Biochemist: The target is a protein containing a helix-turn-helix domain: MKKFGEYVKLLREGKRISLRKFCLELEYDPSNWSKIERGMLPPPKSKQFLTRIGEVLGLNEESEEFYYLLDSAAAAHVPAELVENEEFLDILPVFFRASRGDNPTNKELENLINLLKNS

The starting minibinder is: QSKLELLVEFFAEQKDGKFYEIALRILRLLVEEGVDRGTIKKANRLFKKQYPEYSEEFDEIFNQQ

In silico complex, binder last:
């Protein structure tokens, strides 16, 4: 998975949107956004703000590109110790769905708890 | 610190209000699966701290064991 900042930069440049214009649309400081794109600051956590980023990038809210945007932002906030378990990587989409506000099934949560309790 | 405690901490640190539903389901599953009582107690404490409006629901689950 690409890091959030790398992904946003790739999309922004692919649409020929300058950093300055992008930040004007978002009403966000260009210096801090440059740091986000370079991985020097964490991505935003707010779903509302991430949705605005997707809108400026021309992403449909039901698109795979938009879900990838949300997932890459959420991945930056998952504790590294938690993702070191190789078996956990098979259920990592449950974390990304939860981070997007989608409710995982009870079976998915049960599997995750059983995996982690045995590790 | 156990991986299960890290999971609890992750969901207790989310700012989105929808996570209270997931936290309730996690606490219920921790109780049902019979995980160590220390982990269940920590989960109840952290979830109530993050979602104080749902403290009665968390305590109801916690006290049913």
């Amino acid at each position: 998975m690409k890091k959030f900042g790398e992904y946003v930069k790739l999309l922004r440049e692919g649409k020929r949107i300058s950093l300055r214009k992008f930040c004007l649309e978002l009403e966000y400081d260009p210096s801090n956004w440059s740091k986000i794109e370079r991985g020097m600051l964490p991505p935003p956590k707010s779903k509302q703000f991430l949705t605005r980023i997707g809108e400026v990038l021309g992403l449909n809210e039901e698109s795979e590109e938009f879900y990838y945007l949300l997932d890459s932002a959420a991945a930056a906030h998952v504790p590294a110790e938690l993702v070191e378990n190789e078996e956990f990587l098979d259920i990592l989409p449950v974390f990304f769905r939860a981070s997007r506000g989608d409710n995982p099934t009870n079976k998915e949560l049960e599997n995750l708890i059983n995996l982690l309790k045995n590790s | 610190q156990s991986k299960l405690e890290l999971l609890v901490e992750f969901f207790a640190e989310q700012k989105d209000g929808k996570f209270y539903e997931i936290a309730l389901r996690i606490l219920r599953l921790l109780v049902e699966e019979g995980v160590d009582r220390g982990t269940i107690k920590k989960a109840n404490r952290l979830f109530k701290k993050q979602y104080p409006e749902y403290s009665e629901e968390f305590d109801e689950i916690f006290n049913q064991q």

Where is the site?

Structural biologist: It spans the target's Pro44 to Leu50 and much of the stretch from Ala73 to Ser119, mixing helices and loops. The starting binder, our first reference, has no reliable pose. Every structure and binding verdict here is computed, not measured.

Biochemist: Each step edits the reference, the best binder so far. What happens to binding with Leu7Asn in helix 1 and Arg25Ile in helix 2?

Structural biologist: It is predicted to go down. Neither version docks convincingly, so contacts cannot say why.

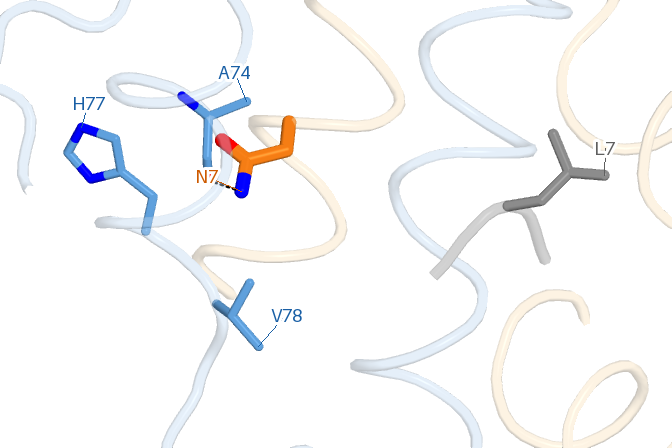
Leu7Asn near target Ala74, His77 and Val78, with the old binder overlaid on the new pose, the old side chain gray, the new orange and target residues blue. Each close-up shows one of several predicted models, with close polar atoms joined by dashes; the text counts only contacts that most of the models share.

Biochemist: Are Phe19Tyr in helix 2 and Val35Glu in a loop better, worse or a tie?

Structural biologist: A predicted tie. Both add polarity, but the pose remains uncertain and the reference stands.

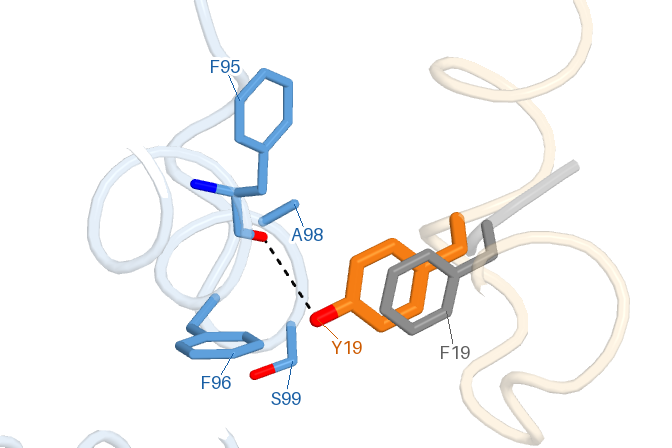
Phe19Tyr with target Phe95, Phe96, Ala98 and Ser99.

Biochemist: Is Glu33Gly, in helix 2, likely to strengthen binding?

Structural biologist: No, it is probably neutral. There is still no dependable interface to interpret, and Glu33 stays.

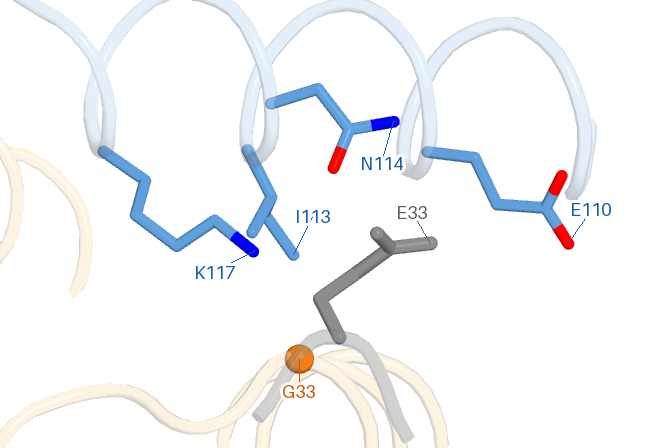
Glu33Gly with target Glu110, Ile113, Asn114 and Lys117.

Biochemist: Does Lys3Ala, in helix 1, favour or disfavour binding?

Structural biologist: It favours predicted binding and becomes the reference. A credible pose emerges, with Ala3 against the target's Leu115. A small, helix-friendly side chain may suit that nonpolar neighbour better than a long, charged one.

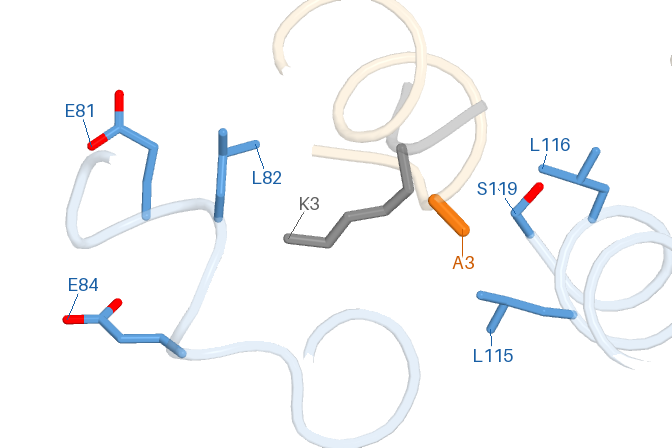
Lys3Ala with target Glu81, Leu82, Glu84, Leu115 and Leu116.

Biochemist: What does Phe10Met, also in helix 1, do to binding?

Structural biologist: It likely goes up, so Met10 is kept. Phenylalanine lay against the target's Phe88, Leu92, Phe95 and Phe96; methionine retains Phe95 but otherwise turns to Val78, Pro79, Leu82 and Ile91. Its flexible chain presumably fits where a rigid ring cannot. The binder's Ala3 also gains Phe88, and Lys18 gains Ala98 and Gly101, although Arg25 loses a hydrogen bond to the Pro104 backbone.

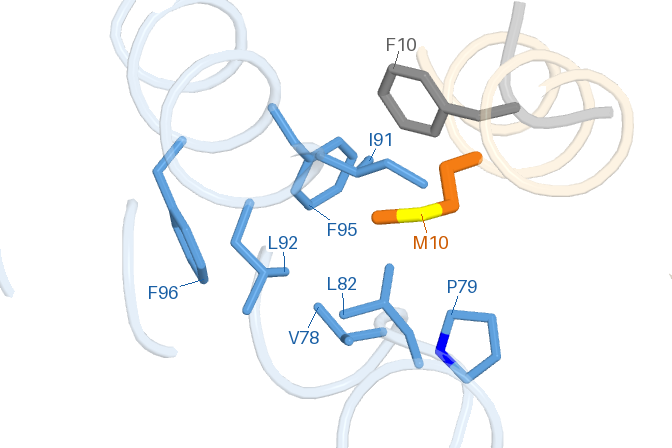
Phe10Met with target Val78, Pro79, Leu82, Ile91, Leu92, Phe95 and Phe96.

Biochemist: How do Leu4Phe in helix 1 and Asp16Asn in the following loop compare?

Structural biologist: Far worse, by prediction. Phe4 meets the target's Leu116 as leucine did, and Asn16 hydrogen-bonds to the backbone of Lys47, which aspartate only grazed. However, the binder's Lys18 loses Ala98, Asp102 and its hydrogen bond to Asn103. That may contribute, but neither replacement can be blamed alone.

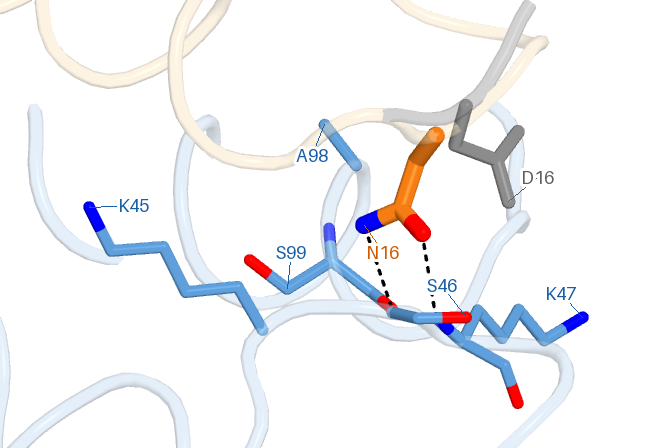
Asp16Asn with target Lys45, Ser46, Lys47, Ala98 and Ser99.

Biochemist: Are Leu4Ala and Phe11Met, both in helix 1, likely to help?

Structural biologist: No, they probably weaken binding greatly. Ala4 only brushes the target's Leu115 and Leu116, while Met11 rests on Phe95, where phenylalanine skimmed Val94. The binder shifts, taking Met10 off Pro79 and Ile91, and Leu7 off Leu112. New contacts elsewhere apparently fail to compensate.

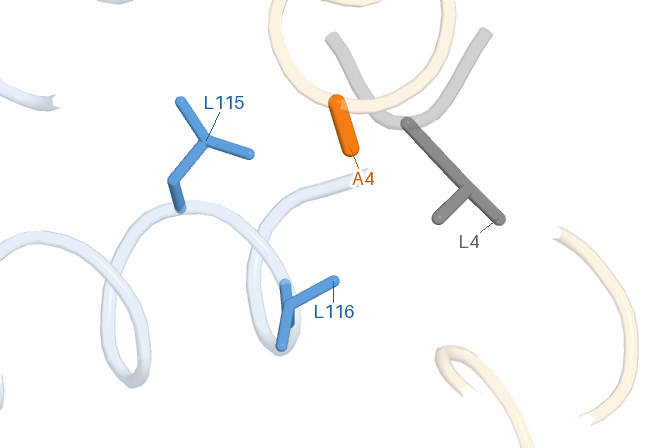
Leu4Ala with target Leu115 and Leu116.

Biochemist: Which way does Gln1Tyr, at the binder's tip, push binding?

Structural biologist: Strongly downward, in the prediction. Glutamine lightly touched the target's Glu81 and Phe88; tyrosine finds no lasting partner. The binder's Ala3 trades Phe88 and Leu115 for Glu87 and Leu116, and Leu7 loses Leu112, so the ring may disturb the seating of helix 1.

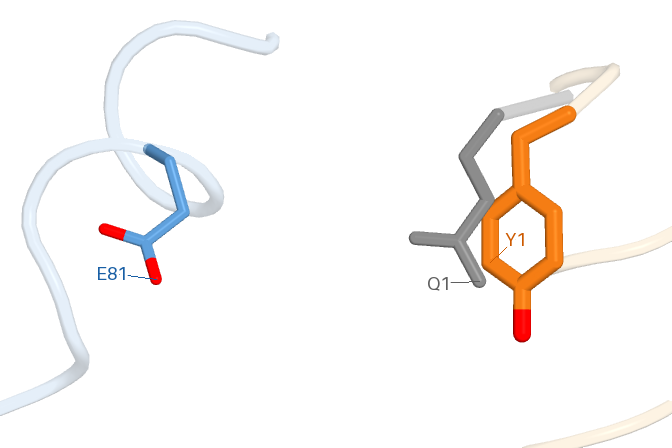
Gln1Tyr with target Glu81.

Biochemist: What happens with Glu13Tyr in helix 1 and Leu29Lys in helix 2?

Structural biologist: Predicted binding rises sharply, and both enter the reference. Glu13 formed a salt bridge with the target's Lys45. Tyr13 lies against Lys45, Ala74, His77, Phe95 and Ser99, and hydrogen-bonds to the Ala74 backbone. Nearby, the binder's Gln14 gains a hydrogen bond to the Lys45 backbone, and Asp16 one to Ser46. Lys29 keeps leucine's contact with Ile113 but loses Leu109. Tyrosine looks the likelier cause, though this step cannot separate the two.

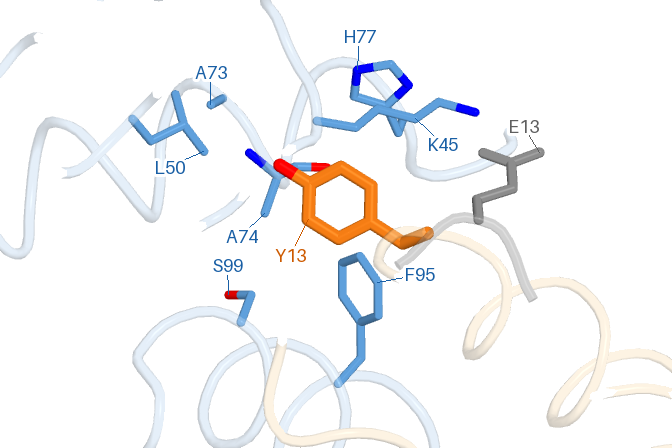
Glu13Tyr with target Lys45, Leu50, Ala73, Ala74, His77, Phe95 and Ser99.

Biochemist: Is Leu30Lys, in helix 2, better, worse or a tie?

Structural biologist: It is predicted to be much worse. Leu30 rested on the target's Ile113, and with lysine the binder no longer docks reliably. Unlike position 29, this spot may be too enclosed for a charge.

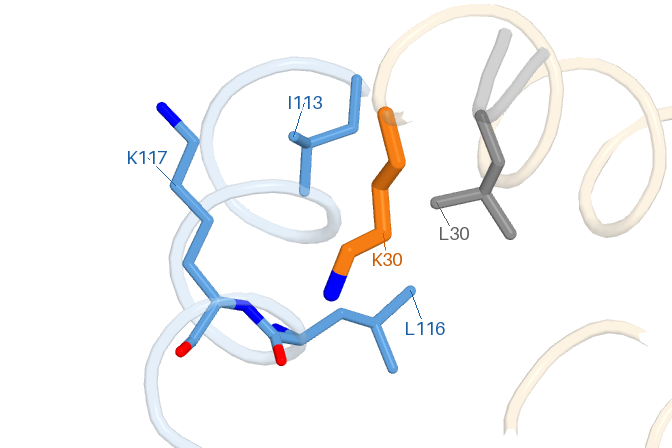
Leu30Lys with target Ile113, Leu116 and Lys117.

Biochemist: Is Phe19Leu likely to strengthen binding?

Structural biologist: No, it probably weakens it substantially. The ring covered the target's Phe95, Ala98 and Ser99, while leucine reaches only Ala98. The binder's Leu6 and Leu7 also lose Ile91, and Tyr13 its hydrogen bond. A ring's breadth seems to matter; the earlier tie involving tyrosine is compatible with that, though it lacked a trustworthy pose.

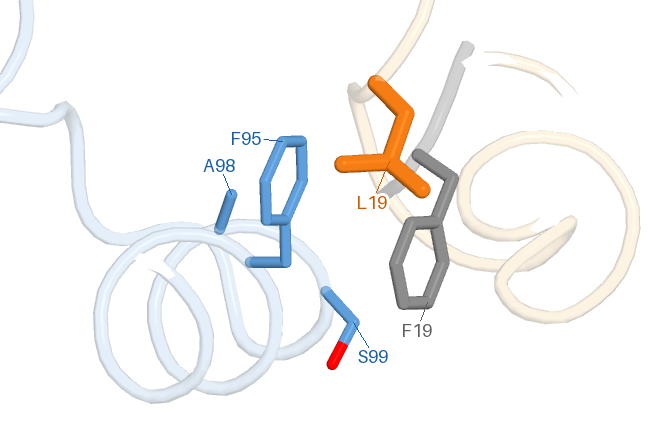
Phe19Leu with target Phe95, Ala98 and Ser99.

Biochemist: Do Gln14Tyr in the loop and Lys18Asn in helix 2 favour binding?

Structural biologist: They heavily disfavour it in the model. Tyr14 touches the target's Lys45 and Ala74 but lacks glutamine's backbone hydrogen bond and Lys47 contact. Asn18 only skims Gly101 and Asp102, where lysine sat firmly. Tyr13 loses Ala74 and Phe95, perhaps because the neighbouring rings compete for space.

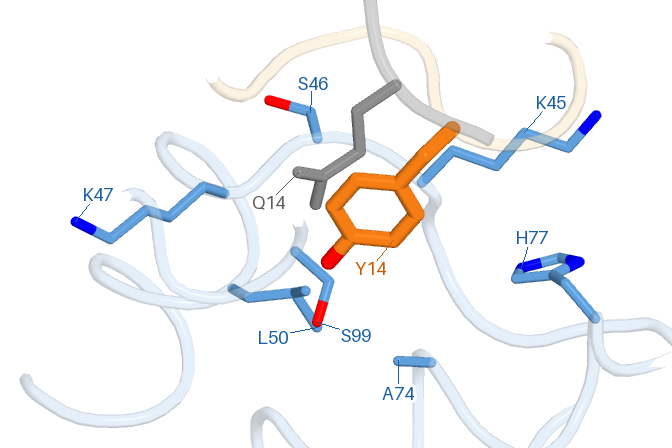
Gln14Tyr with target Lys45, Ser46, Lys47, Leu50, Ala74, His77 and Ser99.

Biochemist: What becomes of binding with Tyr13Met, plus Ile22His in helix 2?

Structural biologist: It likely falls a long way. Of tyrosine's partners on the target, Met13 keeps only His77, and the binder's Gln14 lets go of Lys45 and Lys47. His22 retains Ala98 and swaps Pro104 for a hydrogen bond to the Asp102 backbone. The losses around position 13 are a plausible cause, but histidine may share responsibility.

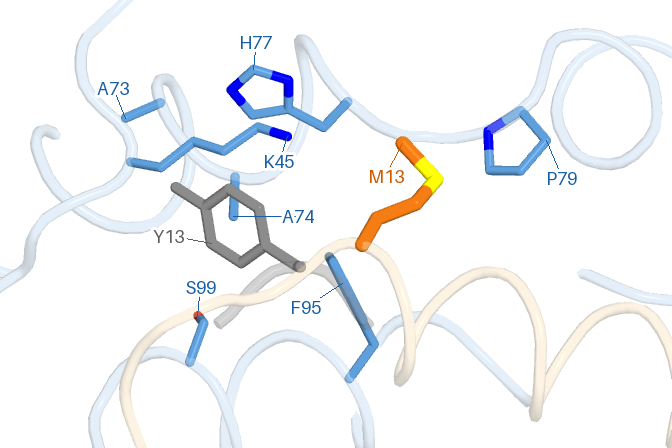
Tyr13Met with target Lys45, Ala73, Ala74, His77, Pro79, Phe95 and Ser99.

Biochemist: Where does Leu6Tyr, in helix 1, rank?

Structural biologist: Far below the reference in predicted binding. Leucine nestled among the target's Leu82, Phe88 and Ile91; tyrosine exchanges Ile91 for Pro79. The binder's Tyr13 also loses Ala74 and Ser99, suggesting that extra bulk here unsettles contacts further along the helix.

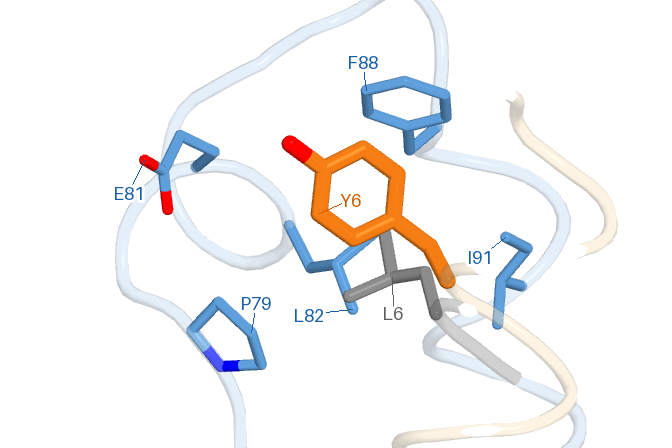
Leu6Tyr with target Pro79, Glu81, Leu82, Phe88 and Ile91.

Biochemist: Are Met10Phe and Leu30Met likely to improve binding?

Structural biologist: No, a large drop is expected. Phe10 returns to the target's Phe88, Leu92 and Phe96, abandoning Pro79, Leu82 and Ile91. The binder moves, and its Leu6 and Leu7 lose Ile91 too. Met30 keeps Ile113 and adds Leu116. This agrees with the earlier preference for methionine at position 10, without clearing Met30.

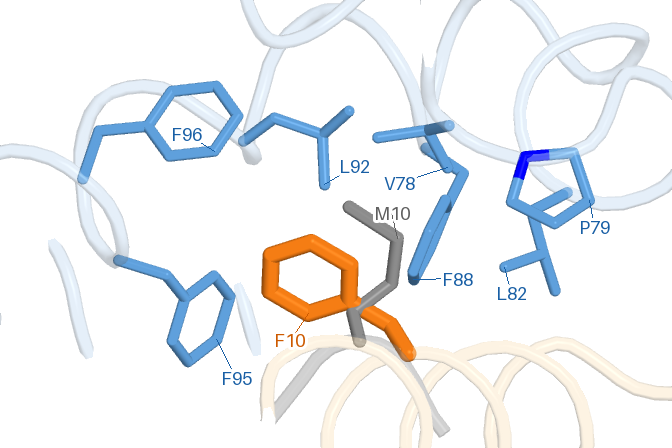
Met10Phe with target Val78, Pro79, Leu82, Phe88, Leu92, Phe95 and Phe96.

Biochemist: Do Leu6Phe and Arg25Trp favour or disfavour binding?

Structural biologist: They strongly disfavour predicted binding, leaving no credible pose. Arg25 had only grazed the target around Pro104 and Leu109, whereas Leu6 sat in the hydrophobic cluster. Crowding at position 6 would fit the tyrosine result, but tryptophan could also interfere.

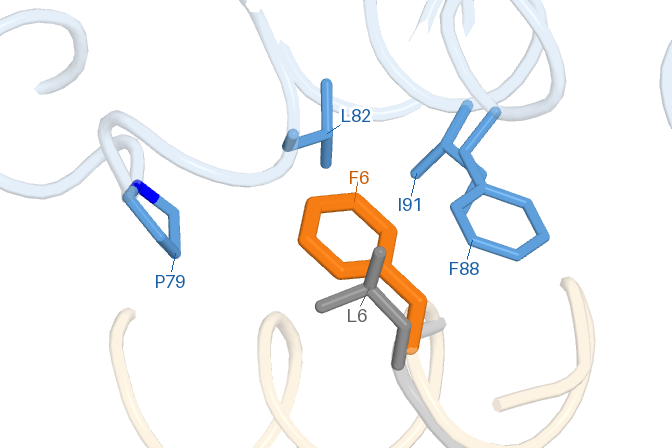
Leu6Phe, overlaid on the earlier design's pose, with target Pro79, Leu82, Phe88 and Ile91.

Biochemist: What happens with Ile22Tyr and Val35Gln?

Structural biologist: Binding likely drops steeply, and the pose becomes uncertain. Ile22 lay against the target's Ala98 and Pro104, and Val35 against Lys117. Both replacements are larger and more polar, but no contacts are available to show which matters.

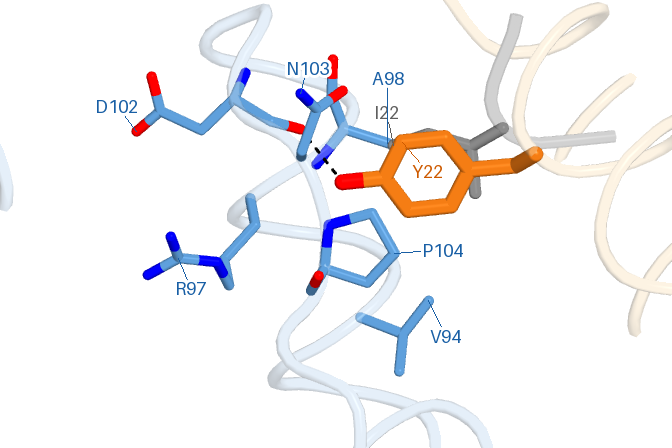
Ile22Tyr with target Val94, Arg97, Ala98, Asp102, Asn103 and Pro104.

Biochemist: Is Tyr13Phe better, worse or a tie?

Structural biologist: Far worse, as modelled. The ring keeps the same target neighbours, but without the hydroxyl the hydrogen bond to the Ala74 backbone disappears. The binder's Leu7 also loses Ile91, and Gln14 loses Lys47. This single replacement suggests that the hydroxyl anchors the arrangement in a way packing alone does not.

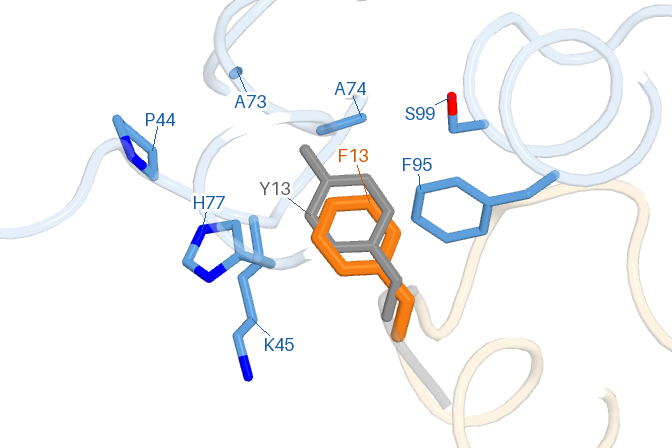
Tyr13Phe with target Pro44, Lys45, Ala73, Ala74, His77, Phe95 and Ser99.

Biochemist: Which design is best overall?

Structural biologist: The one carrying Lys3Ala, Phe10Met, Glu13Tyr and Leu29Lys, with a confident modelled interface and far better predicted binding than the start: QSALELLVEMFAYQKDGKFYEIALRILRKLVEEGVDRGTIKKANRLFKKQYPEYSEEFDEIFNQQ

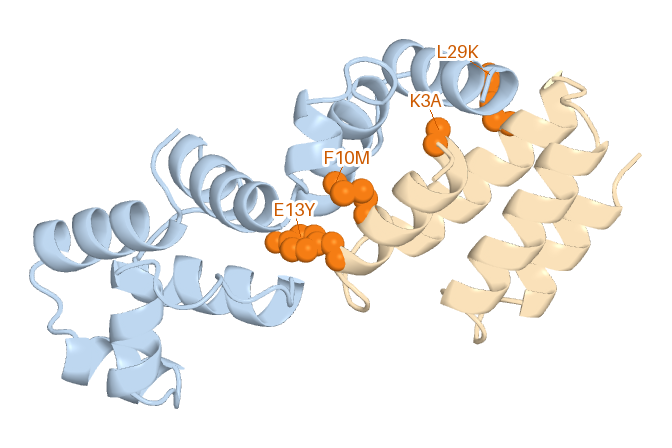
The final complex, with the target pale blue, the binder pale orange and side chains that differ from the start as orange spheres.

Biochemist: So what does this target want from a binder?

Structural biologist: The predictions favour a closely fitted hydrophobic face on helix 1: small Ala3 against the target's Phe88 and Leu115, Leu6 and flexible Met10 around Leu82 and Ile91, and Leu4 and Leu7 on Leu116. Position 13 wants tyrosine, offering both a ring and a hydrogen bond to the Ala74 backbone. Beside it, the binder's polar Gln14 and Asp16 hydrogen-bond along the target's Lys45 to Gln48.

On helix 2, they favour an aromatic ring at 19 against Phe95 and nonpolar Leu30 against Ile113. The binder's Ile22 on Ala98 and Pro104, Ile26 on Leu112, and Glu33 salt-bridged to Lys117 complete that face, though their individual worth is less certain.

They argue against rings at binder positions 1, 6 and 10, lysine at 3 or 30, a smaller side chain at 19, and losing the hydroxyl at 13. Even a new contact is a poor bargain when it comes with the loss of these anchors.